How does an antibody hold a surface crowded with negative charge? This site on an acyl carrier protein from an unclassified Nonomuraea mixes aspartates and glutamates with small nonpolar patches on its helices. Covering those patches pushes water away from the nearby acids, a cost that any binder has to repay.

The target sequence is MTDDQITDVLRGHCARVLGVSPAQIGPHTDLREELDADSLDFAELHAVVEDEWGTFADDRLQRVRTVADMAAVIRRHLTAVGG

The starting binder is an antibody Fv with these variable domains: VH: EVQLVQSGAEVKKPGSSVKVSCKASGGSFRYYPINWVRQAPGQGLEWMGGILVAIGLTNYAQKFQGRVTITADESTSTAYMELSSLRSEDTAVYFCARASRETGRGLAIWGQGTMVTVSS VL: QSVLTQPPSASGTPGLRVTISCSGSSSITERSRVNWYQHLPGTAPKLLIHSNNNRPSGVPDRFSGSKSGTSASLAISGLQSEDEADYYCAAEQGGKLITVFGGGTKLTVL

Modelled complex:
Amino acid sequence: MTDDQITDVLRGHCARVLGVSPAQIGPHTDLREELDADSLDFAELHAVVEDEWGTFADDRLQRVRTVADMAAVIRRHLTAVGG
Amino acid sequence: EVQLVQSGAEVKKPGSSVKVSCKASGGSFRYYPINWVRQAPGQGLEWMGGILVAIGLTNYAQKFQGRVTITADESTSTAYMELSSLRSEDTAVYFCARASRETGRGLAIWGQGTMVTVSS
Amino acid sequence: QSVLTQPPSASGTPGLRVTISCSGSSSITERSRVNWYQHLPGTAPKLLIHSNNNRPSGVPDRFSGSKSGTSASLAISGLQSEDEADYYCAAEQGGKLITVFGGGTKLTVL
């Protein structure tokens, strides 16, 4: 998948988990500060991401705050599992 | 497909404890909360508590605080609910449940239920 | 303590529409997600509606949900005899792993 495809899929998942429109989420929107995402929201998002792209080795996804940073975590994961 | 399989029915005396297991198969375990819900005869559904292994979060309904303990063993993908100081009012069917990938935190996947009977 | 209030019973005529209300001023807020469950005796509950108004795969489109203010509603159109069941709303609380169930509504199809 391209970076744009990952970002688009991720934005859709974030919007659904947070109960907001995808239009409210830019690549650098701070999900915690601007959209009130909490640790439970990020765990739910992590579960959805694993169902989409496979099991992660760590919890780094829960420590980032933007779609751009989440996409970077996902790209690193896909490189590691695709080998 | 994800399945939740619970331990079998139990008959207990008042004052004792019961521990019900819930084994998950076919999907991610650590990032989906496992919820415990019961229904006593003639009563509605009651949420008892839940566990999210990924962040070490366990929470209980106020009614059961102090009597319920929910744990999980990630290596076996199994959650446990222990209810202590049992009373006749604790006679109920106990369910574990979790969400699916499409349902947010809506509980789409349910165990078969475990009947716990508390009688002298 | 938070409670979700449902009418204890409801009735409807086959082929027509019925709605079941769910209200809770402290349990249903702007960011709450409300779910609906169908429960038949002797079975596990079945998720009908999640996240206020979404149907899981396999749930007929005659079931719909909505949320407004501190209230939520389940609507069943084209009512069928097999819809006779208990119906529960449930609300999720943000920031914590907490779910509050309503008291349930026994639906009779006449």

HC and LC mark the binder's heavy and light chains, each numbered sequentially, and residues with neither label belong to the target. Every structure and binding outcome here is a computer prediction, with nothing measured.

At the start, HC Y31, HC Y32, HC L52 and HC I55 lie along the target helix that carries S39, A43, H46 and A47. HC R101 pairs with D51, while HC R105 and LC R33 pair with E44. Each candidate is built on, and compared with, the best design so far, called the incumbent.

## HC position 101

Would swapping R to D at HC position 101 hurt the binder's predicted grip? Yes, it would weaken it severely. The arginine, in the third HC binding loop, rests against target D51 and forms a salt bridge with it. Aspartate would put a negative charge beside another, so repulsion is a likely cause, although the candidate has no reliable pose to inspect. The start remains the incumbent.

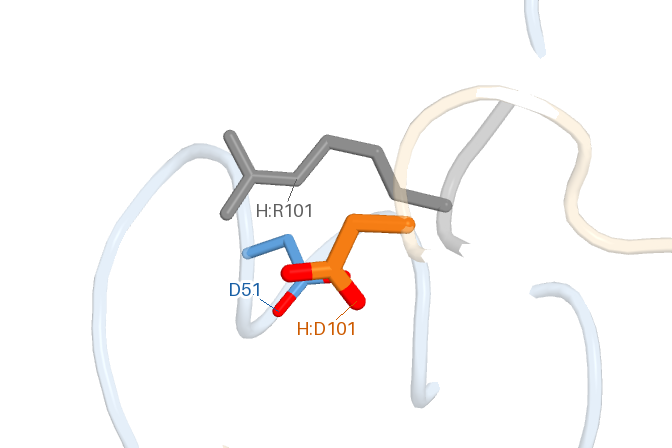
R to D at HC position 101 is laid onto the earlier design's pose, with the old side chain gray, the new one orange and target D51 blue. Dashes in these pictures mark polar contacts in a single prediction; the text follows the consensus of the predictions, so the two can differ.

## HC position 105

Does R to S at HC position 105 impair modelled binding? No, it is left about the same. The arginine touches target L40 and pairs with E44, whereas serine keeps no lasting contact, and the bridge from HC R101 to D51 also goes. HC I55 and HC L57 settle against L40, which may offset these losses. The swap is not kept.

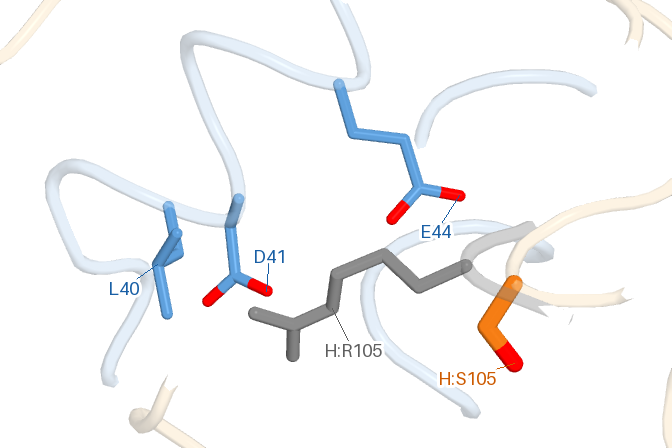
R to S at HC position 105 is shown with target L40, D41 and E44.

## LC position 96

Does K to W at LC position 96 raise predicted binding? It doesn't; it lowers it. The lysine, in the third LC binding loop, only grazes target L40. A large aromatic ring could in principle cover that leucine, but the candidate cannot be placed with confidence, so the contacts leave the loss unexplained. The incumbent stays.

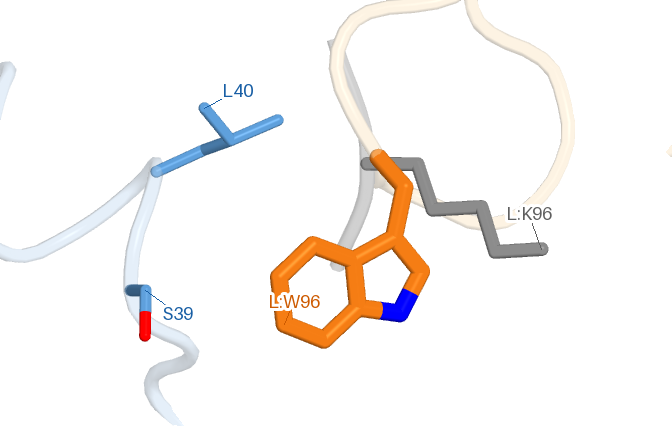
K to W at LC position 96 is shown with target S39 and L40.

## LC positions 95 and 96

Would G to K at LC position 95, together with K to W at LC position 96, loosen the binder's hold? No, predicted binding should hold roughly steady. LC G95 makes a backbone hydrogen bond to target D38, and the new lysine leans against D38 instead. Tryptophan skims L40, as the lysine it replaces does. The neighboring swap seems to offset the cost of tryptophan, but the pair is not carried forward.

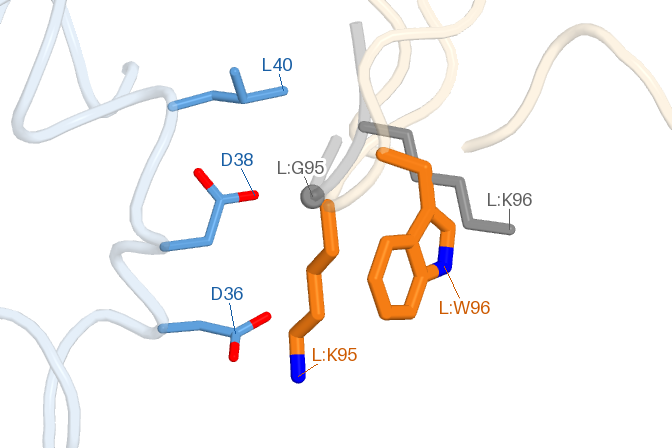
G to K at LC position 95 and K to W at LC position 96 appear with target D36, D38 and L40.

## HC position 104 and LC position 97

Do G to P at HC position 104 and L to G at LC position 97 impair binding? Yes, computed binding is badly impaired. The original residues only brush target E44 and L40, respectively, and the candidate has no dependable pose. Proline restricts a backbone while glycine frees it, so altered loop shapes are plausible, but neither swap can be singled out. Both are dropped.

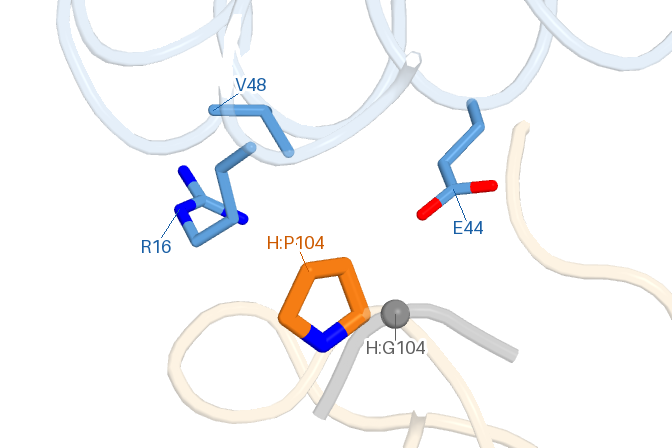
G to P at HC position 104 is laid onto the earlier design's pose, near target R16, E44 and V48.

## HC position 52

Does L to F at HC position 52 strengthen predicted binding? It doesn't; it weakens it. The leucine, in the second HC binding loop, sits against target A43. Phenylalanine is also nonpolar, but its larger, rigid ring may not fit so near the helix. No trustworthy pose is available to confirm this, and leucine stays.

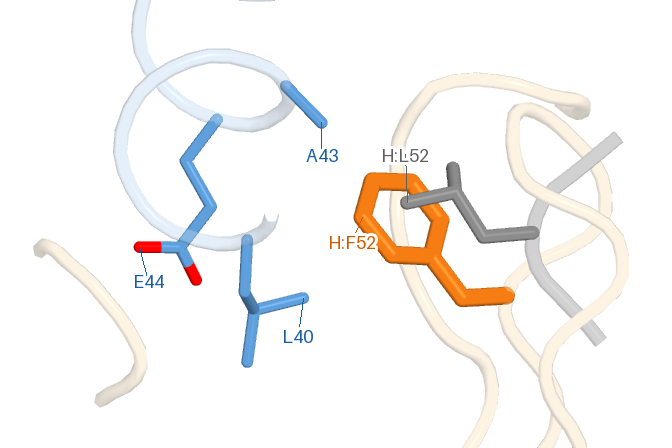
L to F at HC position 52 is shown with target L40, A43 and E44.

## HC position 32

Would Y to R at HC position 32 hurt the modelled grip? No, it would improve it. The tyrosine, in the first HC binding loop, lies against target A47. Arginine preserves that contact and adds a salt bridge to D51, while HC R101 trades its own bridge for a hydrogen bond to the D51 backbone. A long side chain with a positive tip appears well suited to an alanine beside an acid. This candidate becomes the incumbent.

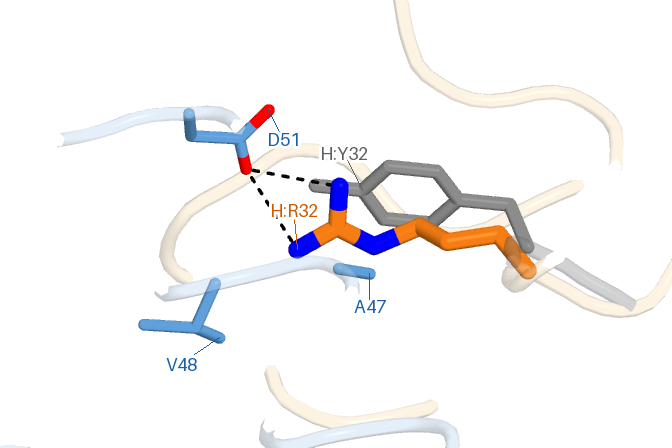
Y to R at HC position 32 is shown with target A47, V48 and D51.

## HC positions 28 and 101

Do S to T at HC position 28 and R to D at HC position 101 impair predicted binding? Yes, it falls sharply. In the incumbent, HC S28 scarcely meets target E50, while HC R101 lies against D51 and bonds to its backbone. The candidate's placement is uncertain. The charge reversal is the likelier culprit, given its earlier effect alone, and neither swap is kept.

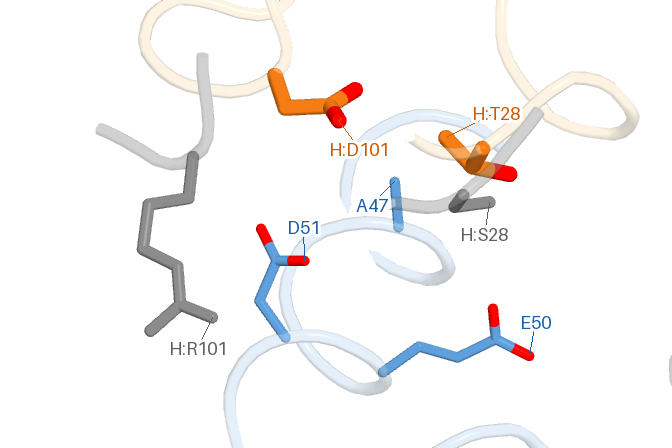
S to T at HC position 28 and R to D at HC position 101 appear with target A47, E50 and D51.

## HC position 101 alongside HC R32

Does R to D at HC position 101, alone in this incumbent, raise computed binding? It doesn't; it lowers it greatly. The swap removes the side chain that holds the backbone of target D51, and no convincing pose emerges. Even with HC R32 available to pair with D51, an acid here seems poorly tolerated. The incumbent stands.

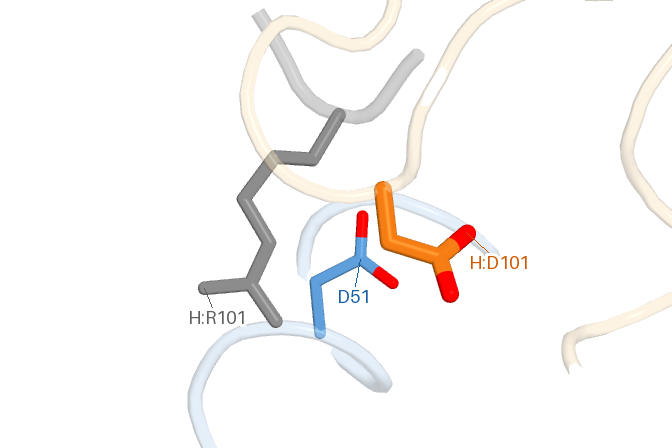
R to D at HC position 101 is shown with target D51.

## LC position 96 again

Would K to S at LC position 96 weaken the predicted hold? No, it would strengthen it. Lysine and serine both make only glancing contact with target L40, but neighboring LC L97 now settles onto that leucine. The benefit may therefore be indirect, with a small polar residue letting the loop sit more favorably. LC S96 joins HC R32 in the new incumbent.

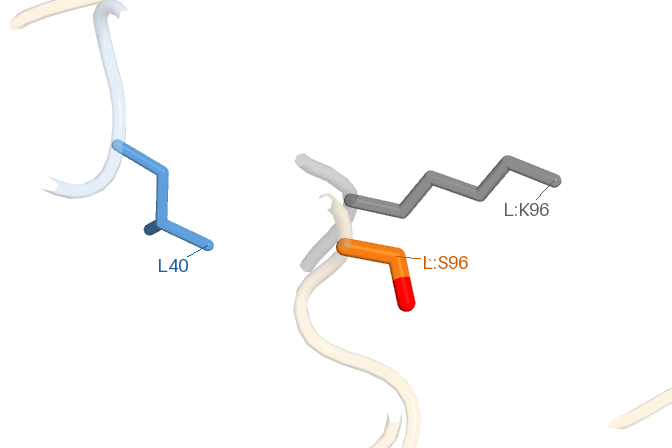
K to S at LC position 96 is shown with target L40.

## HC positions 54 and 101

Do A to F at HC position 54 and R to N at HC position 101 impair binding? Yes, modelled binding is impaired. Phenylalanine reaches target A43 and Q62, where alanine has no stable contact. Asparagine still touches D51 but lacks the arginine's charge and backbone hydrogen bond. HC Y31 also exchanges Q62 for E50, and LC L97 slips off L40. The losses may outweigh the new packing, though the two swaps cannot be separated. Neither is kept.

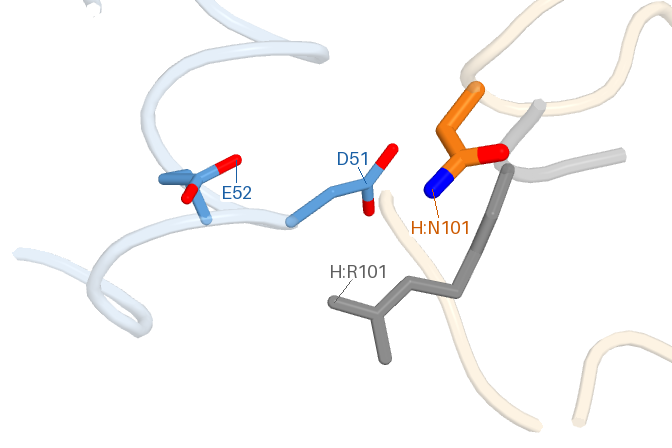
R to N at HC position 101 is shown with target D51 and E52.

## HC position 54 and LC position 97

Do A to V at HC position 54 and L to V at LC position 97 raise predicted binding? They do. HC V54 meets target Q62, which alanine does not steadily reach, while the shorter LC V97 retains only a light touch on L40. HC Y31 shifts its packing from A43 and Q62 to D59, and LC R31 gains a salt bridge to D36 and a hydrogen bond to the L35 backbone. The gain may come from this wider reseating, and neither swap alone can be credited. Both enter the incumbent.

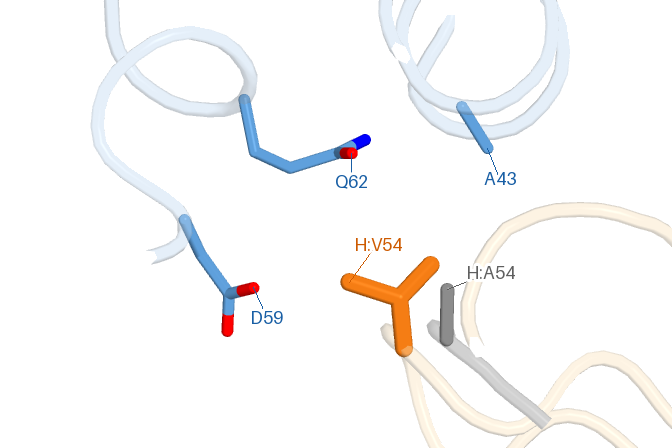
A to V at HC position 54 is shown with target A43, D59 and Q62.

## HC position 30

Would R to Y at HC position 30 hurt the computed grip? Yes, by a wide margin. Arginine forms a salt bridge with D59 in a target loop, whereas the neutral tyrosine finds no steady partner. HC Y31 also loses its hydrogen bond and packing with D59, and LC R31 releases the L35 backbone. The bridge thus seems to steady contacts beyond its own, and arginine stays.

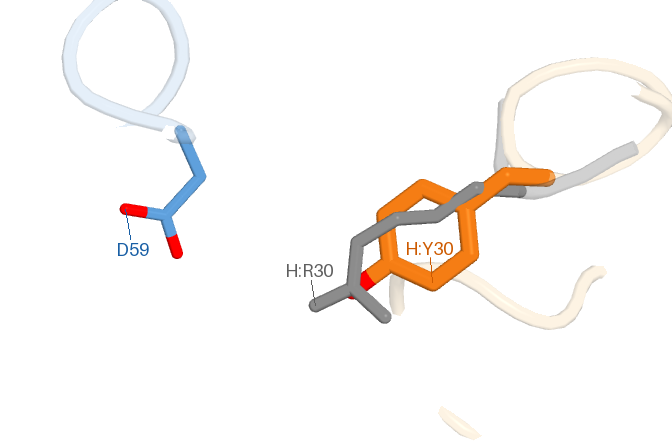
R to Y at HC position 30 is shown with target D59.

## Another side chain at LC position 96

Does S to V at LC position 96 impair predicted binding? Yes, it reduces it. Both residues merely skim target L40, but with valine the hydrogen bond from LC R31 to the L35 backbone disappears. A branched, nonpolar side chain may nudge the LC loops out of position without adding useful packing. The incumbent keeps serine.

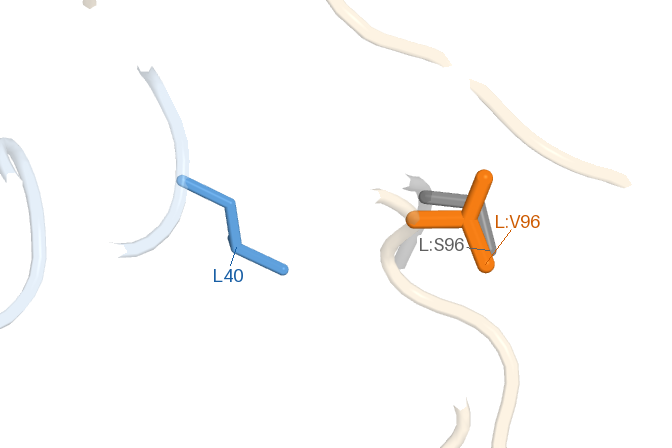
S to V at LC position 96 is shown with target L40.

## HC positions 30 and 55

Do R to A at HC position 30 and I to Q at HC position 55 raise modelled binding? They don't; they lower it steeply. Glutamine keeps isoleucine's contact with target S39 and adds a hydrogen bond to Q62, but alanine gives up the bridge to D59. HC Y31 leaves D59 for A43 and Q62, and LC R31 loses the L35 backbone while gaining a bridge to D41. The losses echo the earlier replacement of HC R30, which points to that position without clearing glutamine. Both swaps are dropped.

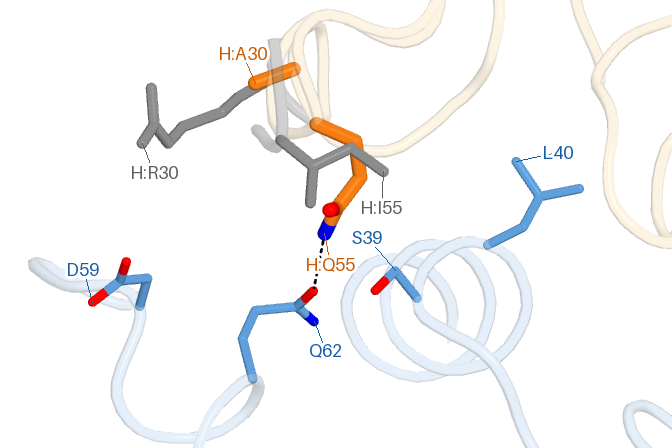
R to A at HC position 30 and I to Q at HC position 55 appear with target S39, L40, D59 and Q62.

## HC positions 31 and 101

Would Y to R at HC position 31, with R to L at HC position 101, loosen the predicted hold? Yes, it would loosen it drastically. The tyrosine lies across target H46, A47, E50 and D59 and hydrogen bonds to H46 and D59. Arginine may not reproduce that fit, and leucine's side chain cannot bond to the D51 backbone as HC R101 does. With no reliable pose, either or both could be responsible. The incumbent is unchanged.

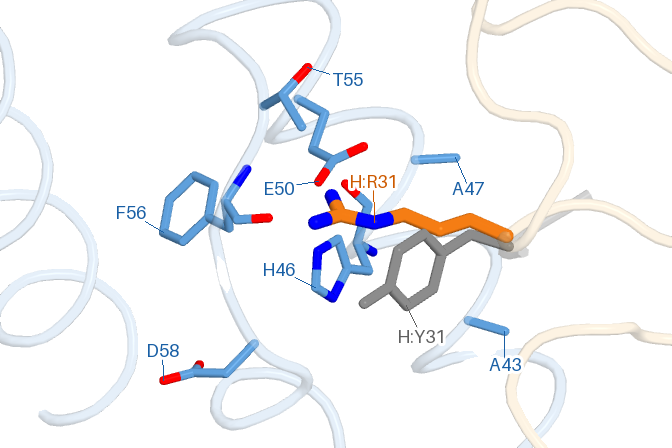
Y to R at HC position 31 is laid onto the earlier design's pose, among target residues including A43, H46, A47 and E50.

## HC position 31 and LC position 33

Do Y to L at HC position 31 and R to H at LC position 33 impair computed binding? Yes, severely. Leucine still covers target H46, A47 and E50, but loses D59 and the tyrosine's hydrogen bonds. Histidine, shorter than arginine and mostly neutral, gives up the E44 salt bridge and just grazes V17. HC R101 also loses its bond to the D51 backbone, and LC R31 lets go of L35 and D36. Packing alone seems unable to replace these polar links, and the pair is rejected.

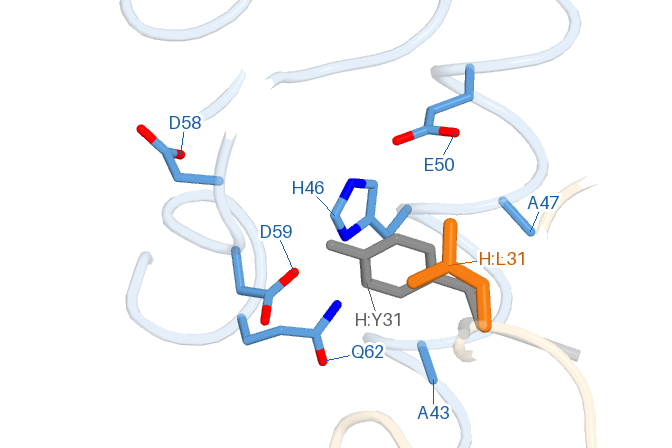
Y to L at HC position 31 is shown with target residues including H46, A47, E50 and D59.

## HC position 57 and LC position 96

Do L to T at HC position 57 and S to N at LC position 96 raise predicted binding? They don't; they lower it greatly. Leucine rests on target L40, and the smaller, more polar threonine loses that contact, while asparagine brushes L40 much as serine does. LC R31 loses its bridge to D36. HC R105 gains packing with L40 and E44 and a bridge to D41, apparently without making up the difference. Either swap may contribute, and neither is kept.

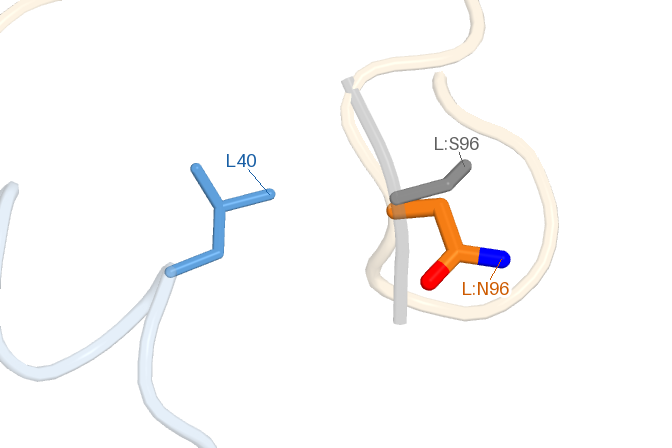
S to N at LC position 96 is shown with target L40.

## The resulting design

Which design ranks highest overall? It carries Y to R at HC position 32, A to V at HC position 54, K to S at LC position 96 and L to V at LC position 97. Its predicted binding is far better than the start's, and its interface is modelled with moderate confidence.

Its sequence is VH: EVQLVQSGAEVKKPGSSVKVSCKASGGSFRYRPINWVRQAPGQGLEWMGGILVVIGLTNYAQKFQGRVTITADESTSTAYMELSSLRSEDTAVYFCARASRETGRGLAIWGQGTMVTVSS VL: QSVLTQPPSASGTPGLRVTISCSGSSSITERSRVNWYQHLPGTAPKLLIHSNNNRPSGVPDRFSGSKSGTSASLAISGLQSEDEADYYCAAEQGGSVITVFGGGTKLTVL

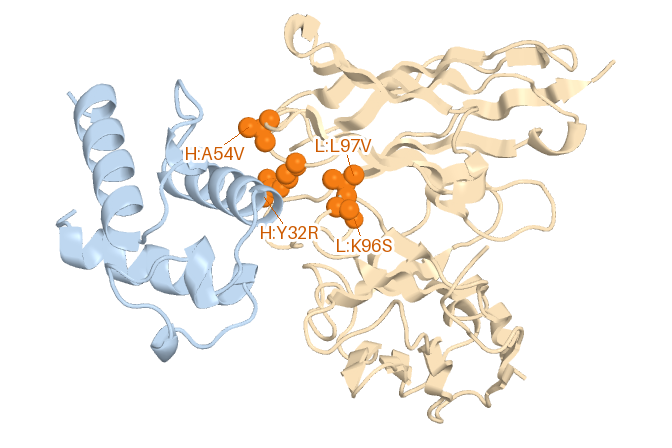
The whole final complex has the target in pale blue and the binder in pale orange, with side chains that differ from the start as orange spheres.

## What this target wants

What do the predictions favor? Chiefly, they favor arginines placed at particular target acids: HC R30 at D59, HC R32 and HC R101 at D51, LC R31 at D36 and LC R33 at E44. Single swaps support the HC positions, while the LC evidence is less direct. Placement seems to matter more than total charge, since HC R105 is dispensable in the starting design and serine outranks lysine at LC position 96.

Between these charges, the predictions favor a tyrosine at HC position 31 that both packs and hydrogen bonds. They also favor moderate-sized aliphatic side chains at HC positions 52, 54, 55 and 57, covering S39, L40, A43 and Q62, although much of this evidence comes from paired swaps.

They disfavor an acid at HC position 101, removal of HC R30, phenylalanine at HC position 52, valine in place of LC S96, and proline at HC position 104 combined with glycine at LC position 97. An added contact is not expected to help by itself if the design gives up its polar links to D51 or D59.